Researcher: The target is the redox-sensitive transcriptional activator SoxR from Actinomycetes: MRIGELSARTGASRRSLRYYEEQGLLASSRSPSGQRHYEDEHVQRVRLIQAFLAAGLPSGTIAEMTPCMSEPTEDRARRALEIMGRERTRLSEAIDGLAAARDALDHLIEENQAYLSRSADDGP

The starting minibinder is: GRRRRIRQAIRRLRLLLSGLSSDPEYQLQMLRDAAYMALDDDDDDDDDDDDDDDEAERIIDELAADFAENPDDDPEVQRQKVIAAARRMLRILQ

Folding the sequences together gives this model.
């Protein structure tokens, strides 16, 4: 199929599909006329790329999993799980940092609320 | 559709702003991916001198050039540059 049909079937723009190719996530072949040609398996590949991108993975990290996407083996699937686990840990650490910031602000809010209660009790 | 791609790009930029940044190359890749997630097709304007379609790419290219010229910058300085770039991109997409 041509790039326009792949675009229609996946919802990715043609510019996004070219970008995926540049990043090593997607490979096309060439027709005798020199135009990019894709197979049905590339529809599923693009959908998987989109799912990883939606999960927040950078394209360089997705590229590390390209061997598993192309020809899955047990070793490649284990490596893909290690990569995803690393990214999950990175997300968990960011969540913990945000939670710590929220907790610090909660303490400051509590101090201000206590001040307002003392000020109200001291009224005229 | 286009709205979904823009929402996904915005979510990625917000993830970046939340402090996923430990590596300038990782951060730059996150920004580049966000720009290309949001792009519509450019049907016939490759020789157009108007840069409005390319502002997100320009932001990325400027940051990449700055990182290449200043590889030993303080990580907090680099983080502030990434935050500024992400905020500019959010204004373009929103």
């Amino acid at each position: 199929m041509r790039i326009g049909e792949l675009s229609a079937r996946t919802g990715a723009s043609r510019r996004s599909l070219r970008y995926y190719e540049e990043q090593g996530l997607l490979a096309s072949s060439r027709s005798p006329s020199g135009q990019r040609h894709y197979e049905d398996e590339h529809v599923q590949r693009v959908r998987l790329i989109q799912a990883f991108l939606a999960a927040g993975l950078p394209s360089g990290t997705i590229a590390e999993m390209t061997p598993c996407m192309s020809e899955p083996t047990e070793d490649r699937a284990r490596r893909a799980l290690e990569i995803m686990g690393r990214e999950r840990t990175r997300l968990s650490e960011a969540i913990d940092g945000l939670a710590a910031a929220r907790d610090a602000l909660d303490h400051l809010i509590e101090e201000n609320q206590a001040y307002l209660s003392r000020s109200a009790d001291d009224g005229p | 559709g286009r709205r979904r791609r823009i929402r996904q790009a915005i979510r990625r930029l917000r993830l970046l702003l939340s402090g996923l940044s430990s590596d300038p190359e990782y951060q730059l890749q996150m920004l580049r991916d966000a720009a290309y997630m949001a792009l519509d097709d450019d049907d016939d304007d490759d020789d157009d001198d108007d840069d409005d379609d390319d502002e997100a790419e320009r932001i990325i290219d400027e940051l990449a050039a700055d990182f290449a010229e200043n590889p030993d910058d303080d990580p907090e300085v680099q983080r502030q540059k990434v935050i500024a770039a992400a905020r500019r991109m959010l204004r373009i997409l929103q």

Modeller: Every structure and binding outcome here comes from computation rather than experiment.

Researcher: Binder Asp46 sits in a loop with no steady target contact. Is the predicted effect of D46S enhancing, neutral or detrimental?

Modeller: Neutral. Serine makes no steady contact either, so this charge seems dispensable. The starting design remains our template, the best design so far.

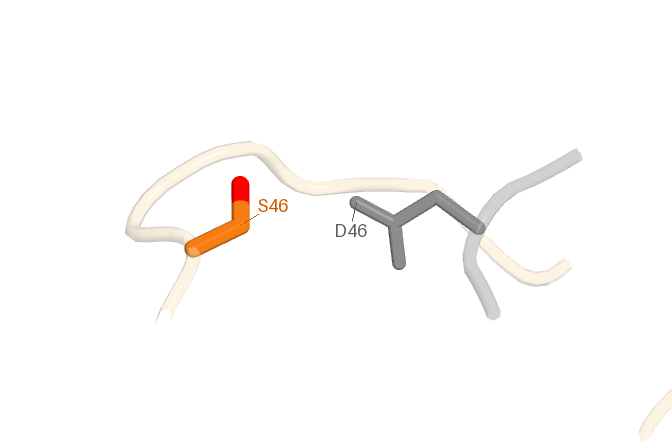
D46S with no target residue near enough to draw; close-ups show old side chains in gray, new ones in orange and target residues in blue. In every panel, a dashed line is a polar contact in that particular model; the text goes by what most predictions agree on, which may be fewer bonds.

Researcher: Binder Arg12, in the first helix, hydrogen-bonds to the backbone of target Leu53 and Leu57. Which way does predicted binding move with R12A?

Modeller: Neither way, so the template stays. Alanine loses those bonds, and binder Leu20 leaves target Arg90. Perhaps the bonds only just repay the cost of pulling a flexible, charged side chain out of water.

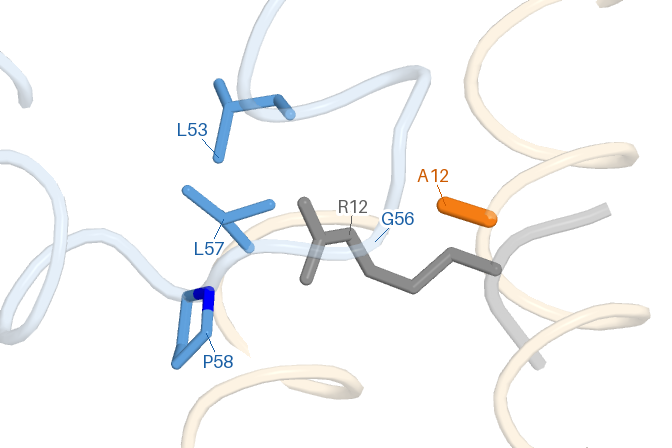
R12A beside target Leu53, Gly56, Leu57 and Pro58.

Researcher: Binder Tyr26, in the second helix, rests against target Pro58, Glu87 and Arg90 and hydrogen-bonds to Glu87. Suppose Y26T goes in: what happens?

Modeller: Predicted binding decreases, and Tyr26 stays. Threonine only grazes Pro58. Binder Arg12 gains contact with target Gly56, but binder Leu20 loses target Arg90 and Leu91, and binder Gln29 loses Pro58. Threonine is probably too short to span the surface the ring covers.

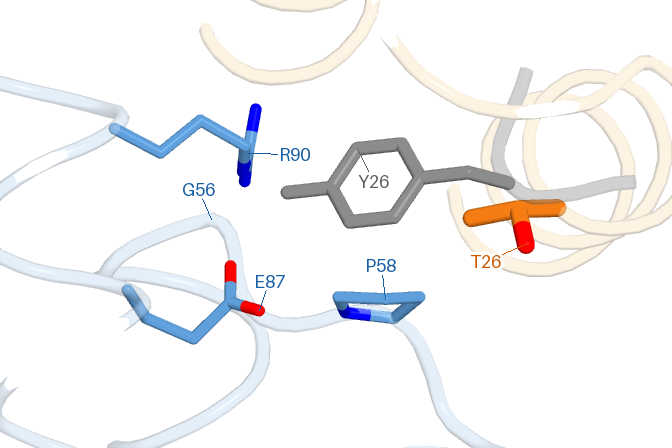
Y26T with target Gly56, Pro58, Glu87 and Arg90.

Researcher: Binder Leu28, in the same helix, has no lasting target contact. Sort L28F: stronger binder, weaker binder or no change?

Modeller: A stronger binder, as modelled, and the new template. Phe28 has no lasting contact either, but its neighbours shift. Binder Arg32 gains hydrogen bonds to target Tyr19 and Gln23, while binder Gln29 trades its bonds to target Tyr19 and Ser59 for one to the Gly60 backbone. The larger ring may act indirectly, adjusting how the helix sits.

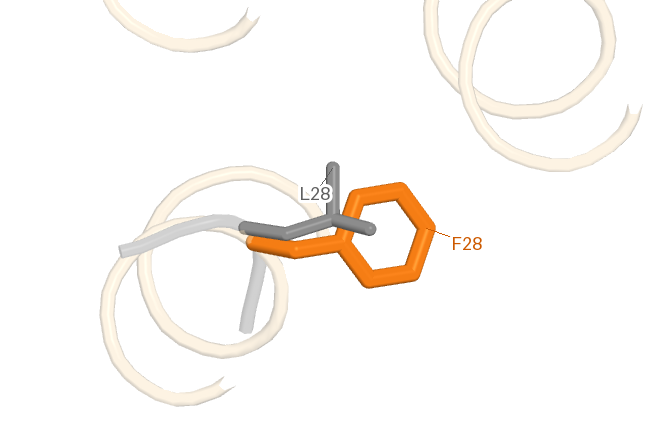
L28F, with no target residue close enough to show.

Researcher: Binder loop residues Asp42 and Asp46 brush target Arg15 and Arg14 respectively, while Asp48, in the binder's third helix, has no steady partner. What happens to affinity with D42A/D46E/D48M?

Modeller: Predicted affinity holds steady, and the template is unchanged. None of the new residues engages the target, suggesting that those glancing contacts add little.

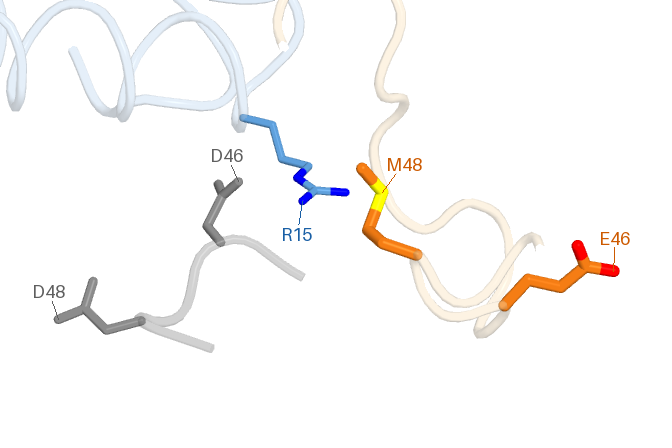
D46E and D48M with target Arg15.

Researcher: In the binder's loops, Ser21 touches and hydrogen-bonds to target Arg90, and Asp46 grazes target Arg14. Binder Asp54, in the third helix, forms a salt bridge with target Arg15. How would you classify S21E/D46W/D54W?

Modeller: Detrimental in the prediction, so it is dropped. Glu21 forms a salt bridge with Arg90, Trp46 leans on Arg15, and binder Met30 meets target Pro58. However, Trp54 loses the salt bridge, and binder Tyr26 loses target Glu87 and Arg90. Those losses may outweigh the gains, though no single mutation can be blamed.

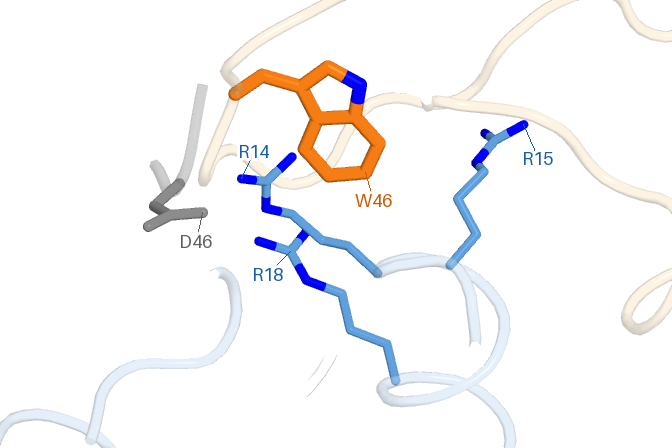
D46W with target Arg14, Arg15 and Arg18.

Researcher: Binder Asp33, in the second helix, nestles against target Tyr19, Leu53 and Ser59, hydrogen-bonding to Tyr19 and to both the side chain and backbone of Ser59. In which direction does D33Y take binding?

Modeller: Sharply downward in the prediction, so Asp33 stays. The variant cannot be placed on the target with confidence. A compact carboxylate can accept several hydrogen bonds at once, whereas tyrosine probably crowds the site and breaks that network.

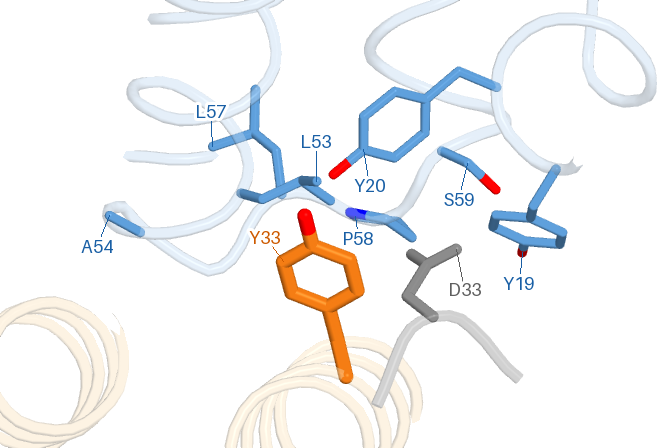
D33Y laid onto the template's pose, near target Tyr19, Leu53 and Ser59.

Researcher: Binder Arg11, in the first helix, only skims target Ala54. If R11P is introduced, what happens to binding?

Modeller: It is predicted to decrease, and the variant is set aside. The faint contact disappears, but the likelier cause is helix distortion, since proline lacks the backbone amide hydrogen that helices rely on.

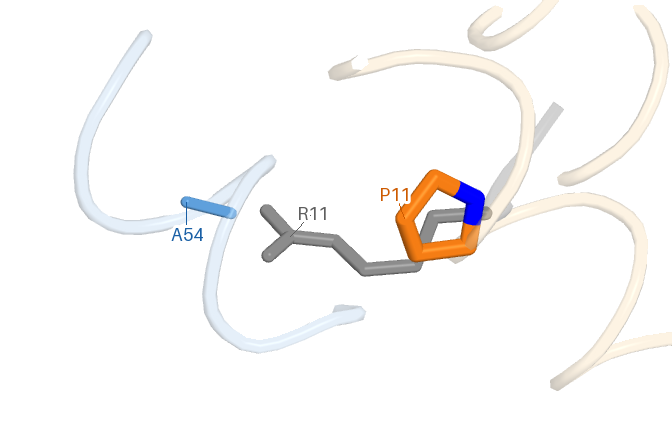
R11P beside target Ala54.

Researcher: Binder loop residue Asp40 lightly touches target Arg15, and Asp51 and Asp52, in the binder's third helix, have no steady contacts. Which bin does D40G/D51A/D52Q belong in?

Modeller: No predicted change, so the template stands. Gly40 just brushes target Ser13 and Arg15, and the other two remain unengaged. These aspartates look peripheral.

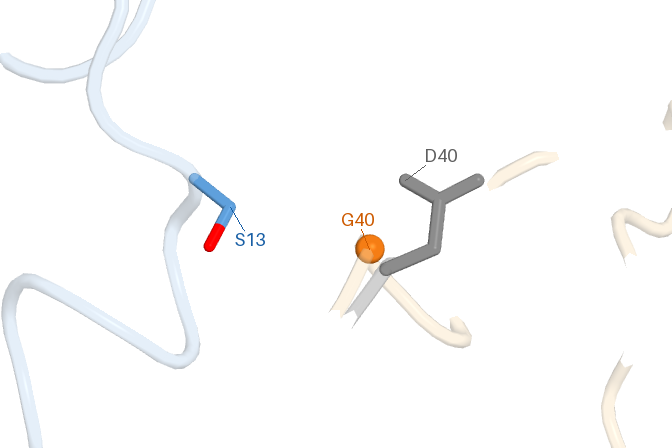
D40G beside target Ser13.

Researcher: Binder Asp44 hydrogen-bonds through its loop backbone to target Arg14. What does D44W do to affinity?

Modeller: Computed affinity holds steady, and Asp44 stays. Tryptophan finds no stable contact and the backbone bond is lost, so that bond probably contributes little.

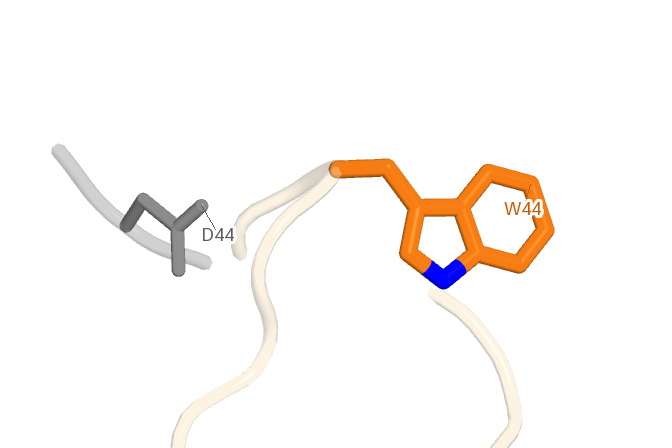
D44W, with no target residue within drawing range.

Researcher: Binder Asp51, in the third helix, still has no regular partner on the target. Is D51N enhancing, neutral or detrimental?

Modeller: Neutral, as computed, and not carried forward. Asparagine finds no partner either, matching the earlier tolerance of alanine here.

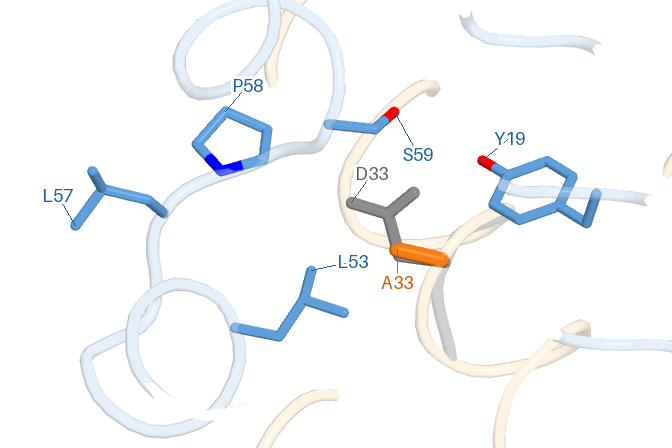
D33A laid onto the template's pose, near target Tyr19, Leu53 and Ser59.

Researcher: Before that asparagine variant in the order of trials comes D33A, on the same template. Given binder Asp33's bonds to target Tyr19 and Ser59, which way does binding go?

Modeller: Steeply downward in the prediction, and Asp33 is kept. Again no reliable bound arrangement emerges. Alanine cannot crowd the site, so the loss shared with tyrosine, the carboxylate and its hydrogen bonds, is the likeliest explanation for both.

Researcher: Binder Gln29, in the second helix, hydrogen-bonds to the backbone of target Gly60. Suppose it takes Q29G?

Modeller: Predicted binding decreases, so Gln29 stays. Glycine merely grazes target Tyr19. It removes the bond and also favors helices poorly, and either could matter.

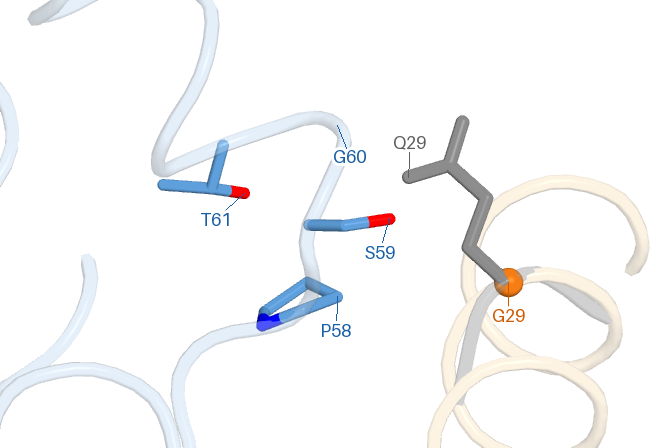
Q29G with target Pro58, Ser59, Gly60 and Thr61.

Researcher: D51N takes its turn here. Does the same bin apply?

Modeller: Yes, no predicted change against this unaltered template.

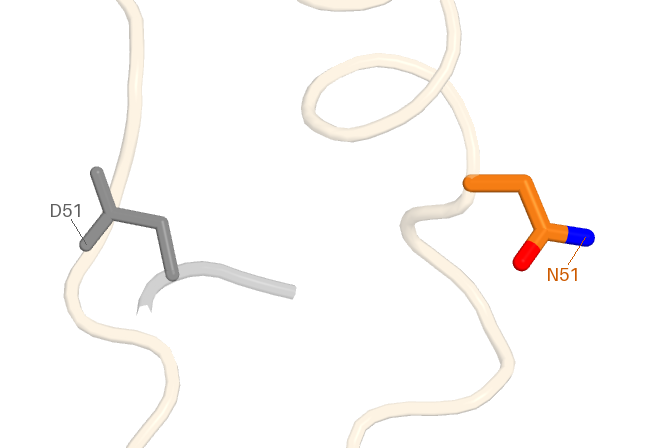
D51N, with no target residue near enough to draw.

Researcher: Binder Arg12 still bonds to the backbone of target Leu53 and Leu57. Sort R12M: stronger, weaker or unchanged?

Modeller: Stronger in the prediction, and it joins L28F in the template. Methionine gives up the hydrogen bonds and lies against Leu53. Since alanine only matches arginine here, the gain probably comes from a nonpolar side chain long enough to reach that leucine.

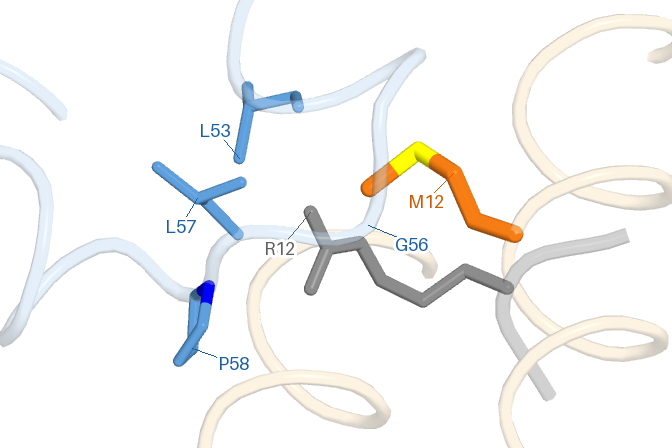
R12M beside target Leu53, Gly56, Leu57 and Pro58.

Researcher: Binder Gln29 bonds to target Gly60, and binder Arg32 to target Tyr19 and Gln23. Binder loop residue Asp41 touches target Ser13, bonds to the backbone of Arg14 and Arg15, and forms a salt bridge with Arg14. What happens to affinity with Q29L/R32I/D41Y?

Modeller: Predicted affinity falls a long way, and the template stays. There is no trustworthy pose to inspect. Removing polar links from two patches at once is a plausible cause, but their shares cannot be separated.

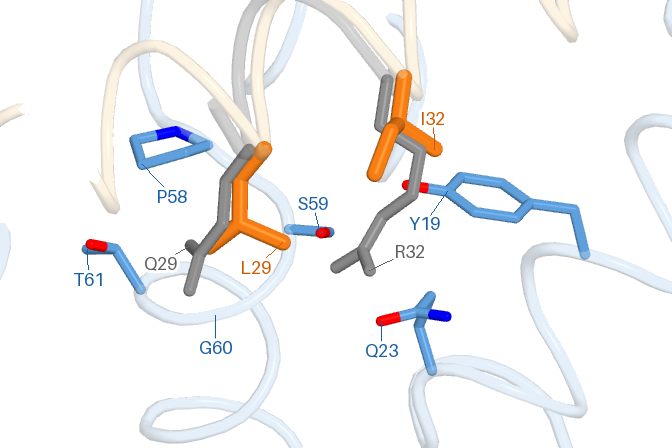
Q29L and R32I laid onto the template's pose, near target Tyr19, Gln23, Ser59 and Gly60.

Researcher: Binder Arg5, in the first helix, now rests against target Ser13. How do you classify R5Q?

Modeller: Neutral in the model, so Arg5 remains. Glutamine instead touches target Gly11 and hydrogen-bonds to its backbone, apparently an even trade.

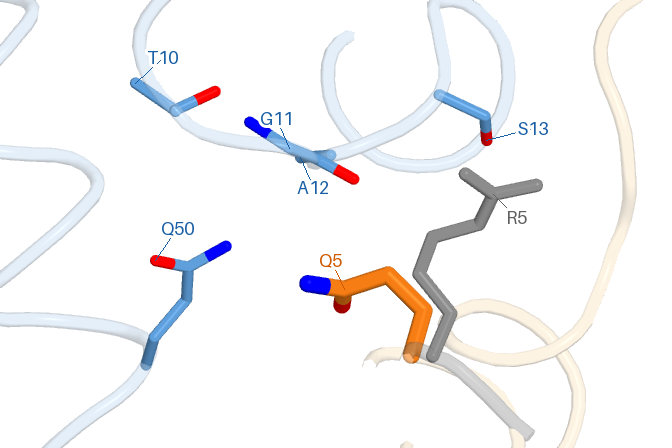
R5Q with target Gly11, Ser13 and their neighbours.

Researcher: Binder loop residue Asp42 now lies against target Arg15 and forms a salt bridge with it. Does D42Q move binding either way?

Modeller: No shift is predicted, and Asp42 stays. Glutamine keeps the contact without the charge pairing, which may be worth little in a flexible loop rich in other aspartates.

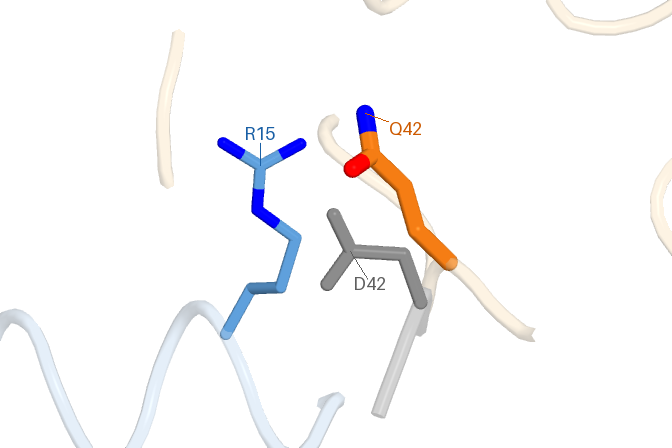
D42Q beside target Arg15.

Researcher: Binder Leu15, in the first helix, skims target Ala54 and Gly56. In the following loop, binder Leu20 contacts target Gly56 and Leu91, and binder Ser22 has no steady partner. What if L15I/L20V/S22D goes in?

Modeller: Predicted binding increases, making this the template. Ile15 settles against Gly56, Val20 keeps only Leu91, and Asp22 stays unengaged. A closer nonpolar fit may help, but these modest contact changes do not clearly explain the gain or single out a mutation.

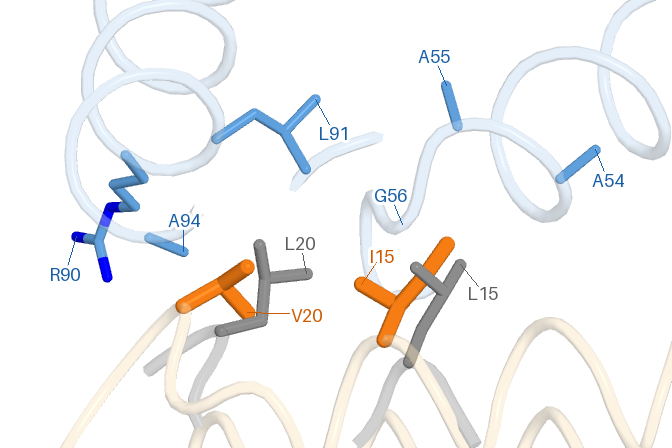
L15I and L20V with target Ala54, Gly56, Arg90 and Leu91.

Researcher: Which design is best overall?

Modeller: The one carrying R12M/L15I/L20V/S22D/L28F, predicted to bind far better than the start: GRRRRIRQAIRMLRILLSGVSDDPEYQFQMLRDAAYMALDDDDDDDDDDDDDDDEAERIIDELAADFAENPDDDPEVQRQKVIAAARRMLRILQ

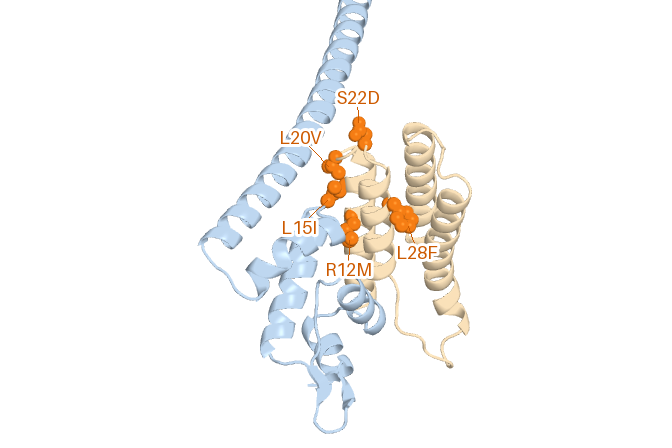
The final complex, with the target pale blue, the binder pale orange and changed side chains as orange spheres.

Researcher: What does this target want from a binder?

Modeller: The predictions favor an interface built on the binder's second helix. It needs Asp33's small carboxylate against target Tyr19 and Ser59, Tyr26's ring across target Pro58, Glu87 and Arg90, and Gln29 reaching target Gly60, with Phe28 apparently helping indirectly. Binder Arg32 and Asp41 look worth keeping, though they are only changed together with Gln29.

They also favor a long nonpolar side chain at binder position 12 against target Leu53, and Ile15, Val20 and Asp22 as a set. Much of the binder's acidic stretch tolerates change without benefit. They argue against replacing Asp33, shrinking Tyr26 or Gln29, putting proline in the first helix, or stripping several polar contacts at once.